A phenylalanine, set between a methionine and a glycine in a loop, is the most distinctive residue of this site on a bacterial TfoX/Sxy family protein. Nearby strands add tyrosines and another loop a methionine, with arginines and lysines around them. The binder is a nanobody, and both chains are numbered sequentially, without an antibody numbering scheme.

Target: MSNKSEKAQFLQYVLSEVLADIDGISSRAMFGGYGIYKEGIIFAIIADEQLYFKVDQSNRSDYEQYGSHPFVYSQGKTKSTTMSYWELPADIQEDRHEIAKWVEKAYEVSKNRKKNK

Starting nanobody: EVQLVESGGGLVQPGGSLRLSCTASGMSSSNYFMGWYRQAPGNQRELAATISTSGTTEYADSVKGRFTISRDKNTVYLQMNSLKPEDTAVYYCHLLEFLGDGGLDEYWGQGTQVTVSS

Modelled complex:
Amino acid sequence: MSNKSEKAQFLQYVLSEVLADIDGISSRAMFGGYGIYKEGIIFAIIADEQLYFKVDQSNRSDYEQYGSHPFVYSQGKTKSTTMSYWELPADIQEDRHEIAKWVEKAYEVSKNRKKNK
Amino acid sequence: EVQLVESGGGLVQPGGSLRLSCTASGMSSSNYFMGWYRQAPGNQRELAATISTSGTTEYADSVKGRFTISRDKNTVYLQMNSLKPEDTAVYYCHLLEFLGDGGLDEYWGQGTQVTVSS
């Protein structure tokens, strides 16, 4: 049956509202959530109905000044992995001009990581 | 480098069954998900099924009850029963690796054609 998941509803909000003006955006369901891609490069994830963007040392301070936090993937109570994907601040999420800048930064961070592997 | 080797596709009549397999090697960590995606002509590649290291599974609604994903160490299987013409697609093995730097890497197999012809 169509549209049974709150996960799918949040994805639609992200695609049609938050990222509506950004070219080259696609998504793909992943275990527990979604990957968000620009021009075929994953730069964001959706987990637990939150949107997270890729961060490295070049853009980390942008997120820290808004009090953002990285996504932590937990496997039960004994193991967790802190991901380099941080919550997109609500103020940025609602600002079309800023969101475009933050998307481009996250895309470049992701693109450079692939080159440096 | 991660390598994914797939097999098991082919041509089958509606109502038939196929079993796909995929063996992974070269992972940098023990923390990865494996799964199967499929792509029909003219469509985007879509999730069919995934399985975690702990054995937790997730299925697309369109295949629930007909497809079963299972895992034996670094080999993943997709048992496809009650196949329909709309299951016709190239099926891709997928590995999502969680890395120590906090990043995610994706790897894809070469794809194997499944054709269900009436």

Every structure and effect here is a computational prediction, and none has been confirmed by experiment.

At the start, binder F33 and E58 lie against that phenylalanine, target F31. CDR3 covers target M30, M83 and Y85 and forms salt bridges with target R28, R113 and K117. Edits are always in the binder, and each mutant is made from and compared with the reference, the best design so far.

## Mutant 1

Q: What happens with N31H in CDR1 and D105Q in CDR3?

A: Predicted affinity stays about the same, and neither edit is kept. Binder N31 hydrogen-bonds to target Q75 and T81; histidine keeps the Q75 bond and leans on target Y73. Glutamine gives up D105's salt bridges to target R113 and K117. Either those bridges matter little or the histidine compensates.

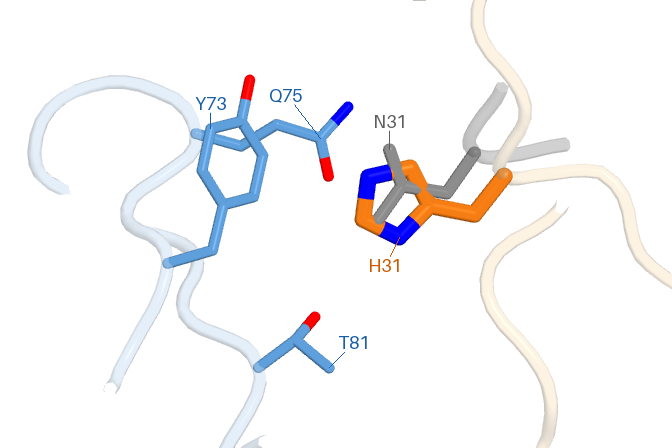
N31H is shown near target Y73, Q75 and T81, with the old side chain gray, the new one orange and target residues blue. Here and below, any dashes link polar atoms that lie close in one sampled model; the discussion ignores those that don't recur across predictions.

## Mutant 2

Q: How does the binder respond to E58L in CDR2 with L104E in CDR3?

A: The pair is predicted to weaken binding greatly and is dropped. No reliable pose emerges, so the new contacts are unknown. Binder E58 had touched target F31 and hydrogen-bonded to the G32 backbone, while binder L104 had rested on target M83 and Y85. A charge on that hydrophobic patch is a plausible cost, but either edit could be responsible.

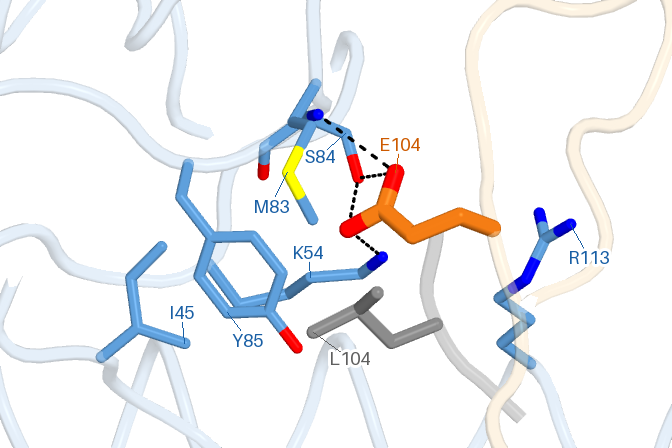
L104E is shown with target I45, K54, M83, S84, Y85 and R113.

## Mutant 3

Q: What follows from T57M in CDR2 and G102V in CDR3?

A: This mutant is expected to be a weaker binder, so the reference stands. Binder position 57 only grazes target F31 with either side chain. Binder G102 hydrogen-bonds to target S84, whereas valine's backbone bonds to target K54 and R113. Binder G100 and D101 take over at S84, and D101 loses its R113 salt bridge. The loop may need glycine's flexibility to sit as before.

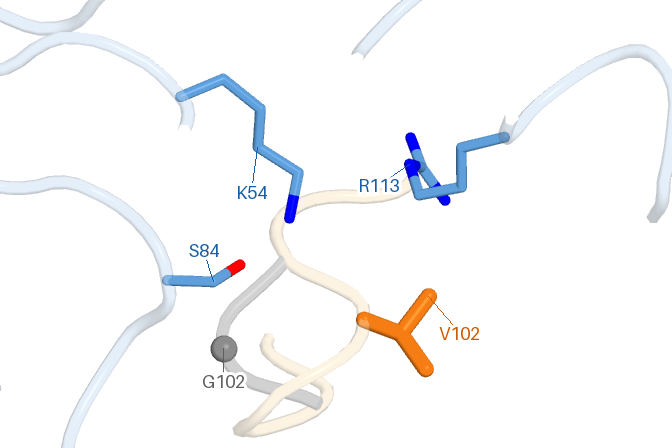
G102V is shown with target K54, S84 and R113, the old binder laid onto the new pose.

## Mutant 4

Q: What does G103Y do in CDR3?

A: Predicted affinity decreases, and the glycine stays. It lies close to target K54, M83, S84, Y85 and R113 with little contact. Tyrosine presses against K54 and R113, but binder F98 comes away from target M83, suggesting that the added bulk disturbs the loop's fit.

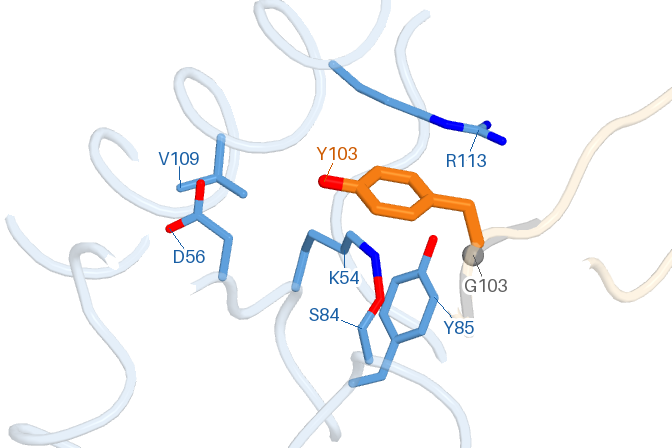
G103Y is shown among target K54, D56, S84, Y85, V109 and R113.

## Mutant 5

Q: And Y107F, at the end of CDR3?

A: Predicted binding is essentially unchanged, and the edit is not kept. Neither ring makes lasting contact with the target, so the hydroxyl appears to have no interface role.

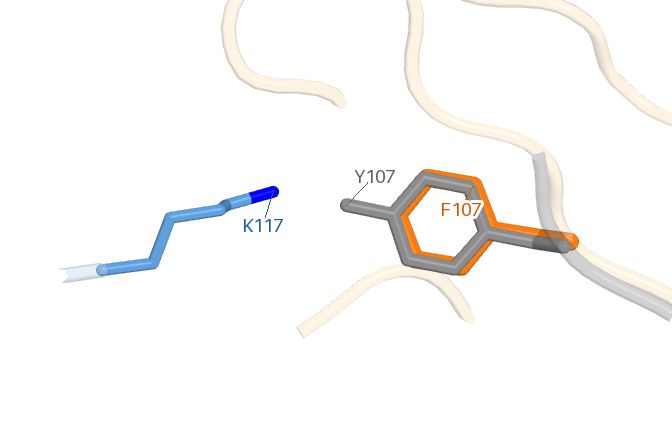
Y107F is shown with target K117.

## Mutant 6

Q: What comes of N31D in CDR1 together with T57D in CDR2?

A: The pair is predicted to strengthen binding and becomes the reference. Binder D31 keeps the hydrogen bond to target Q75 but not the one to T81, and binder D57 skims target F31 as threonine did. These contacts do not explain the gain. Negative charge may suit a site bordered by lysines such as target K77 and K79, though neither edit is tested alone.

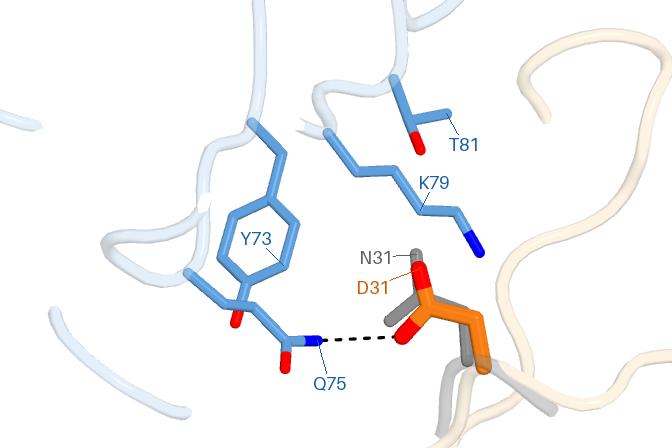
N31D is shown with target Y73, Q75, K79 and T81.

## Mutant 7

Q: Where do D31G in CDR1 and S54R in CDR2 lead?

A: Predicted affinity decreases, and both are discarded. Glycine loses the hydrogen bond from binder D31 to target Q75, while arginine lies against Q75, which serine only brushed. The missing bond could be the cost, as could a more positive charge near the target's lysines.

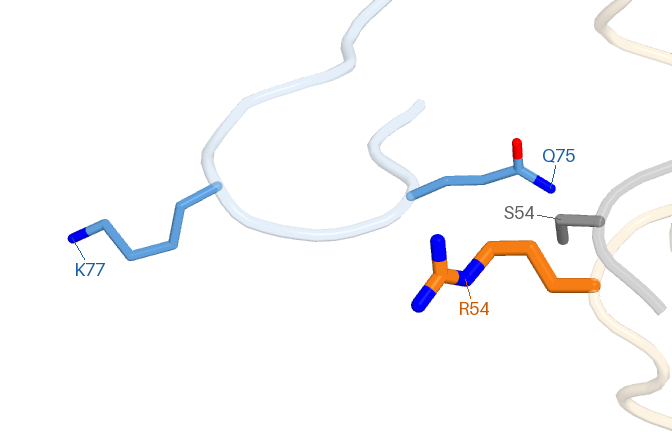
S54R is shown with target Q75 and K77.

## Mutant 8

Q: What is the effect of F98E in CDR3?

A: The mutant is expected to bind about as well as the reference, and F98 stays. Its ring contacts target Y73 and M83; glutamate rests on target T81 instead. Meanwhile binder T50 meets target F31, and the backbones of binder G103 and L104 bond to target S84 and Y85. These adjustments may offset the lost ring.

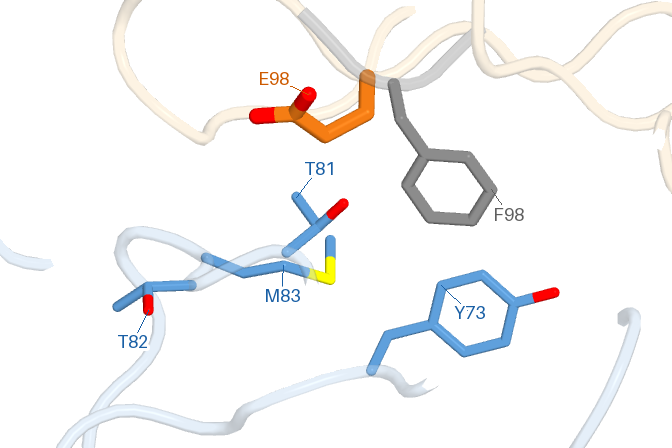
F98E is shown with target Y73, T81, T82 and M83.

## Mutant 9

Q: How does L104R fare in CDR3?

A: Predicted affinity decreases sharply, and the edit is rejected. Arginine leaves the leucine's place on target M83 and Y85 for target K114, and the pose shifts. Binder D105 gains a salt bridge to target K54, but binder G102 loses target S84 and binder D101 loses its bridge to target R113. The leucine seems to anchor the loop in a way a long, charged side chain cannot.

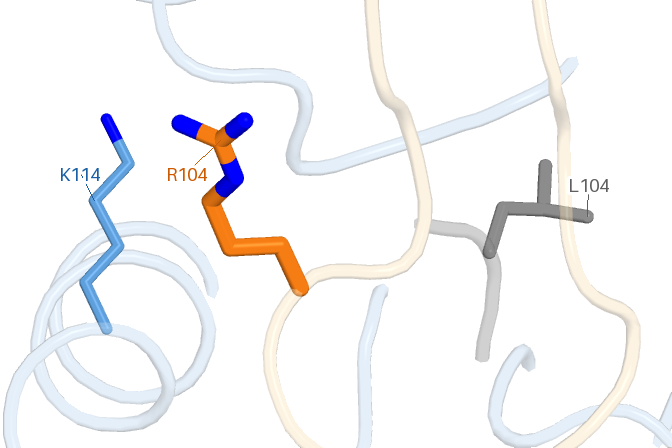
L104R is shown with target K114, the old binder laid onto the new pose.

## Mutant 10

Q: What about S54K in CDR2 with E106S in CDR3?

A: A much weaker binder is expected, with no trustworthy pose, and the reference holds. Binder S54 had little contact with target Q75, whereas binder E106 had a salt bridge to target R28 and a hydrogen bond to target Y37. Serine is uncharged and probably too short to replace them, although the lysine may share the blame.

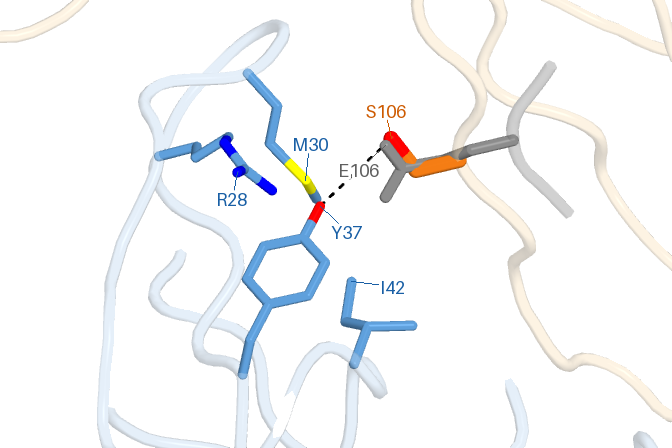
E106S is shown with target R28, M30, Y37 and I42.

## Mutant 11

Q: What does L104I change in CDR3?

A: It is predicted to weaken binding, so leucine remains. Both side chains sit on target M83 and Y85, with a backbone hydrogen bond to target R113, so the contacts offer no explanation. Isoleucine branches closer to the backbone and may fit less comfortably.

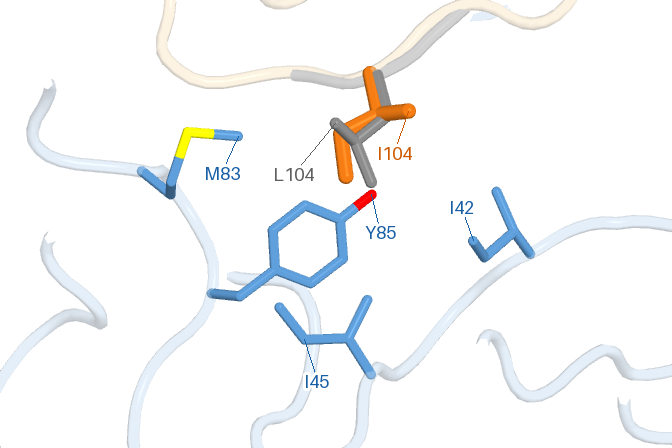
L104I is shown with target I42, I45, M83 and Y85.

## Mutant 12

Q: What results from S54R in CDR2 paired with D105H in CDR3?

A: Predicted affinity decreases, and neither is carried forward. Arginine reaches target K77, where serine only skimmed Q75. Histidine loses D105's salt bridges to target R113 and K117 and just brushes K114. Both edits make the binder less negative beside basic residues, which may outweigh a new backbone bond from binder G103 to target S84.

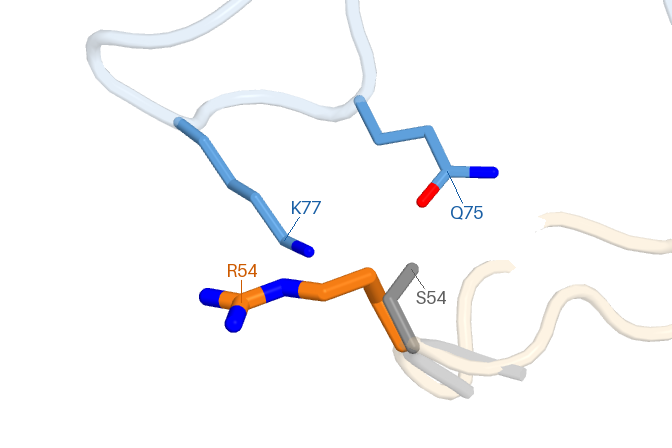
S54R is shown beside target Q75 and K77.

## Mutant 13

Q: How do T50E in CDR2 and L99R in CDR3 play out?

A: The mutant is expected to be a stronger binder and becomes the reference. Binder T50 hardly reached target F31; the longer glutamate lies against target M30 and hydrogen-bonds to the F31 backbone. Binder F98 also meets F31, while binder E58 trades its hydrogen bond to target G32 for simple contact. Binder R99, like leucine, only grazes target R113. The glutamate is the likelier contributor, but it is not isolated.

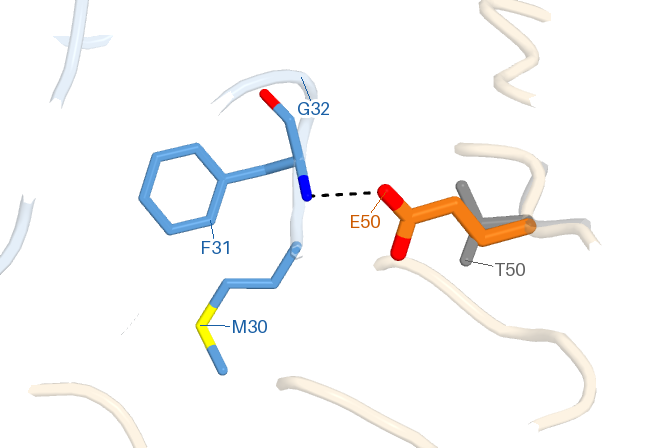
T50E is shown with target M30, F31 and G32.

## Mutant 14

Q: What happens when Y32P in CDR1 accompanies L104V in CDR3?

A: Together they are predicted to weaken binding severely, and they are dropped. Proline loses the tyrosine's faint touch on target Q75 and may distort CDR1. Valine, shorter than leucine, scarcely reaches target M83 and Y85. Binder E58 and F98 also let go of target G32 and F31, respectively, so the cost may be spread across the interface.

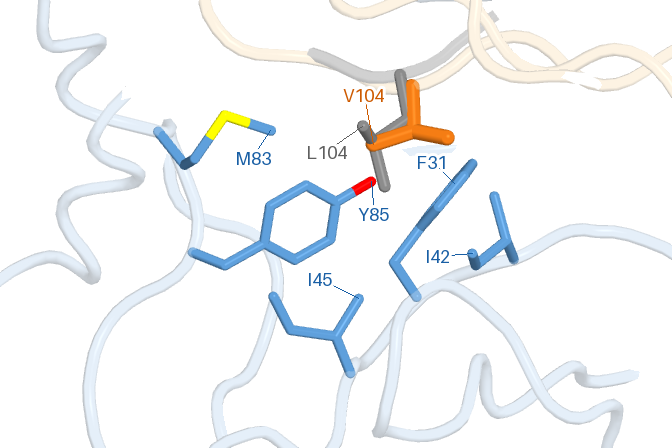
L104V is shown with target F31, I42, I45, M83 and Y85.

## Mutant 15

Q: What do S52A and Y59W do in CDR2?

A: Predicted affinity decreases steeply, leaving the reference in place. Binder position 52 has only marginal contact with target Y73 before and after. Binder Y59 had no stable partner, and tryptophan finds target Q75, but binder E50 and L96 lose target M30 and binder E58 loses target G32. The new contact apparently comes at the expense of the hold on this target loop.

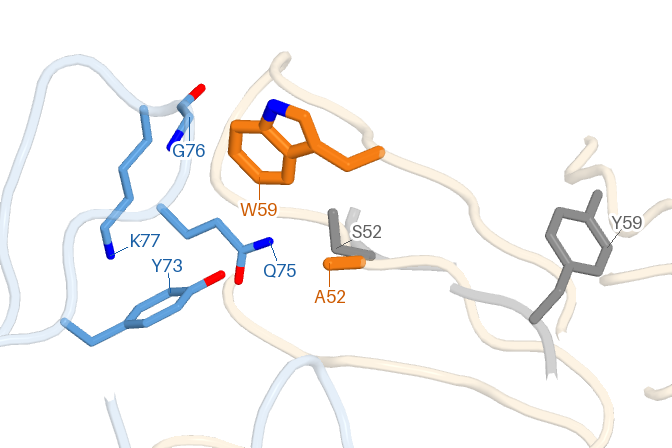
Y59W and S52A are shown with target Y73, Q75, G76 and K77, the old binder laid onto the new pose.

## Mutant 16

Q: What is the outcome of F33W in CDR1?

A: Predicted affinity increases, and this mutant becomes the reference. Phenylalanine rests against target F31 and Y73. Tryptophan keeps the F31 contact and hydrogen-bonds to Y73, as its ring NH allows, while binder E50 gains a bond to the target G32 backbone. A ring that also offers a polar group seems to suit this spot.

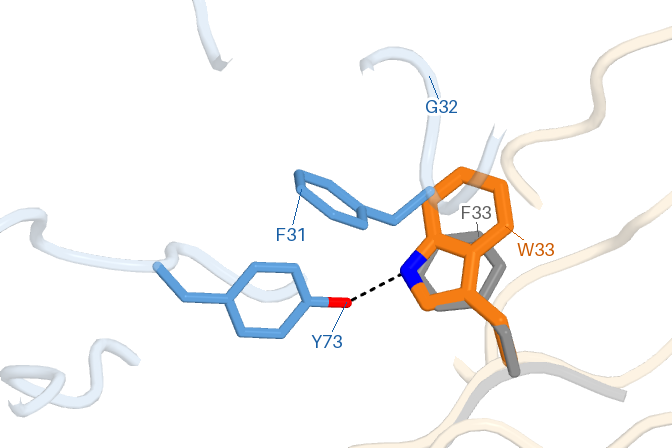
F33W is shown with target F31, G32 and Y73.

## Mutant 17

Q: What follows from E50D in CDR2 and D105N in CDR3?

A: Predicted affinity barely moves, and neither is kept. The shorter aspartate retains E50's bond to the target F31 backbone but loses M30 and G32, while binder E58 regains its G32 bond. Asparagine replaces D105's salt bridges with a hydrogen bond to target R113. These exchanges may roughly balance.

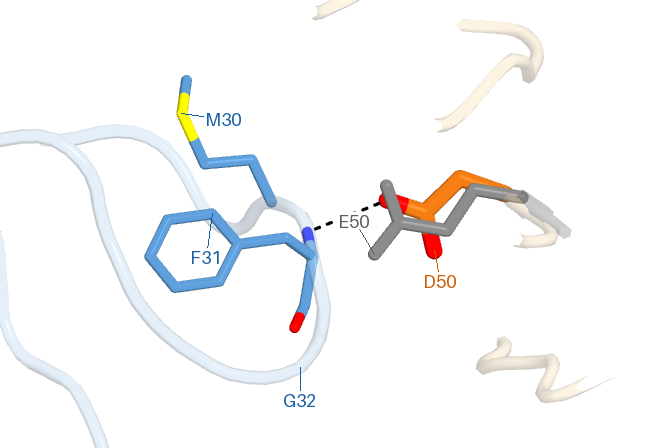
E50D is shown with target M30, F31 and G32.

## What the target wants

The best design is mutant 16, carrying N31D, F33W, T50E, T57D and L99R. It has a confidently modelled interface and is predicted to bind far more strongly than the start.

Final nanobody: EVQLVESGGGLVQPGGSLRLSCTASGMSSSDYWMGWYRQAPGNQRELAAEISTSGTDEYADSVKGRFTISRDKNTVYLQMNSLKPEDTAVYYCHLLEFRGDGGLDEYWGQGTQVTVSS

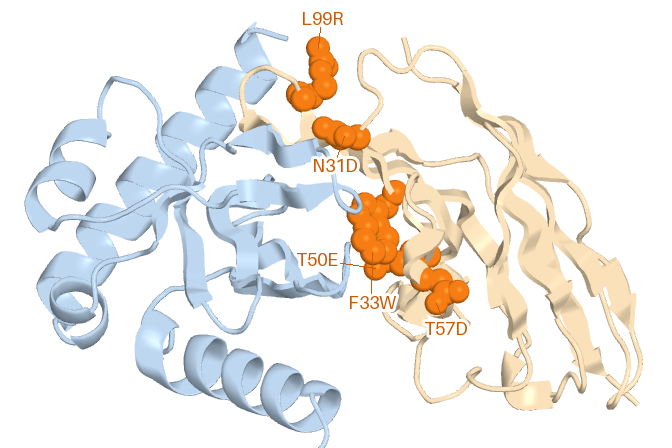
The final complex is shown with the target pale blue, the binder pale orange and the side chains that differ from the start as orange spheres.

The predictions favor a close hold on the target's M30, F31 and G32 loop: tryptophan at binder 33 against F31 and bonded to Y73, an acid at binder 50 bonding to the loop backbone, and L96 alongside. They also favor leucine at binder 104 on target M83 and Y85, where even isoleucine falls short, and glycines at binder 102 and 103, beside target S84.

Around these contacts, the predictions lean toward acids, including binder D31, D57 and E106, the last paired with target R28, though each is judged only alongside another edit. Binder 98 and 107 tolerate the changes tried, and 105 appears to accept a neutral amide.

The changes to avoid are charge or altered shape at binder 104, bulk at 102 or 103 and, less certainly, a basic residue at 54 or loss of the acid at 106. Added contacts are not favored when they loosen the hold on target M30 or M83.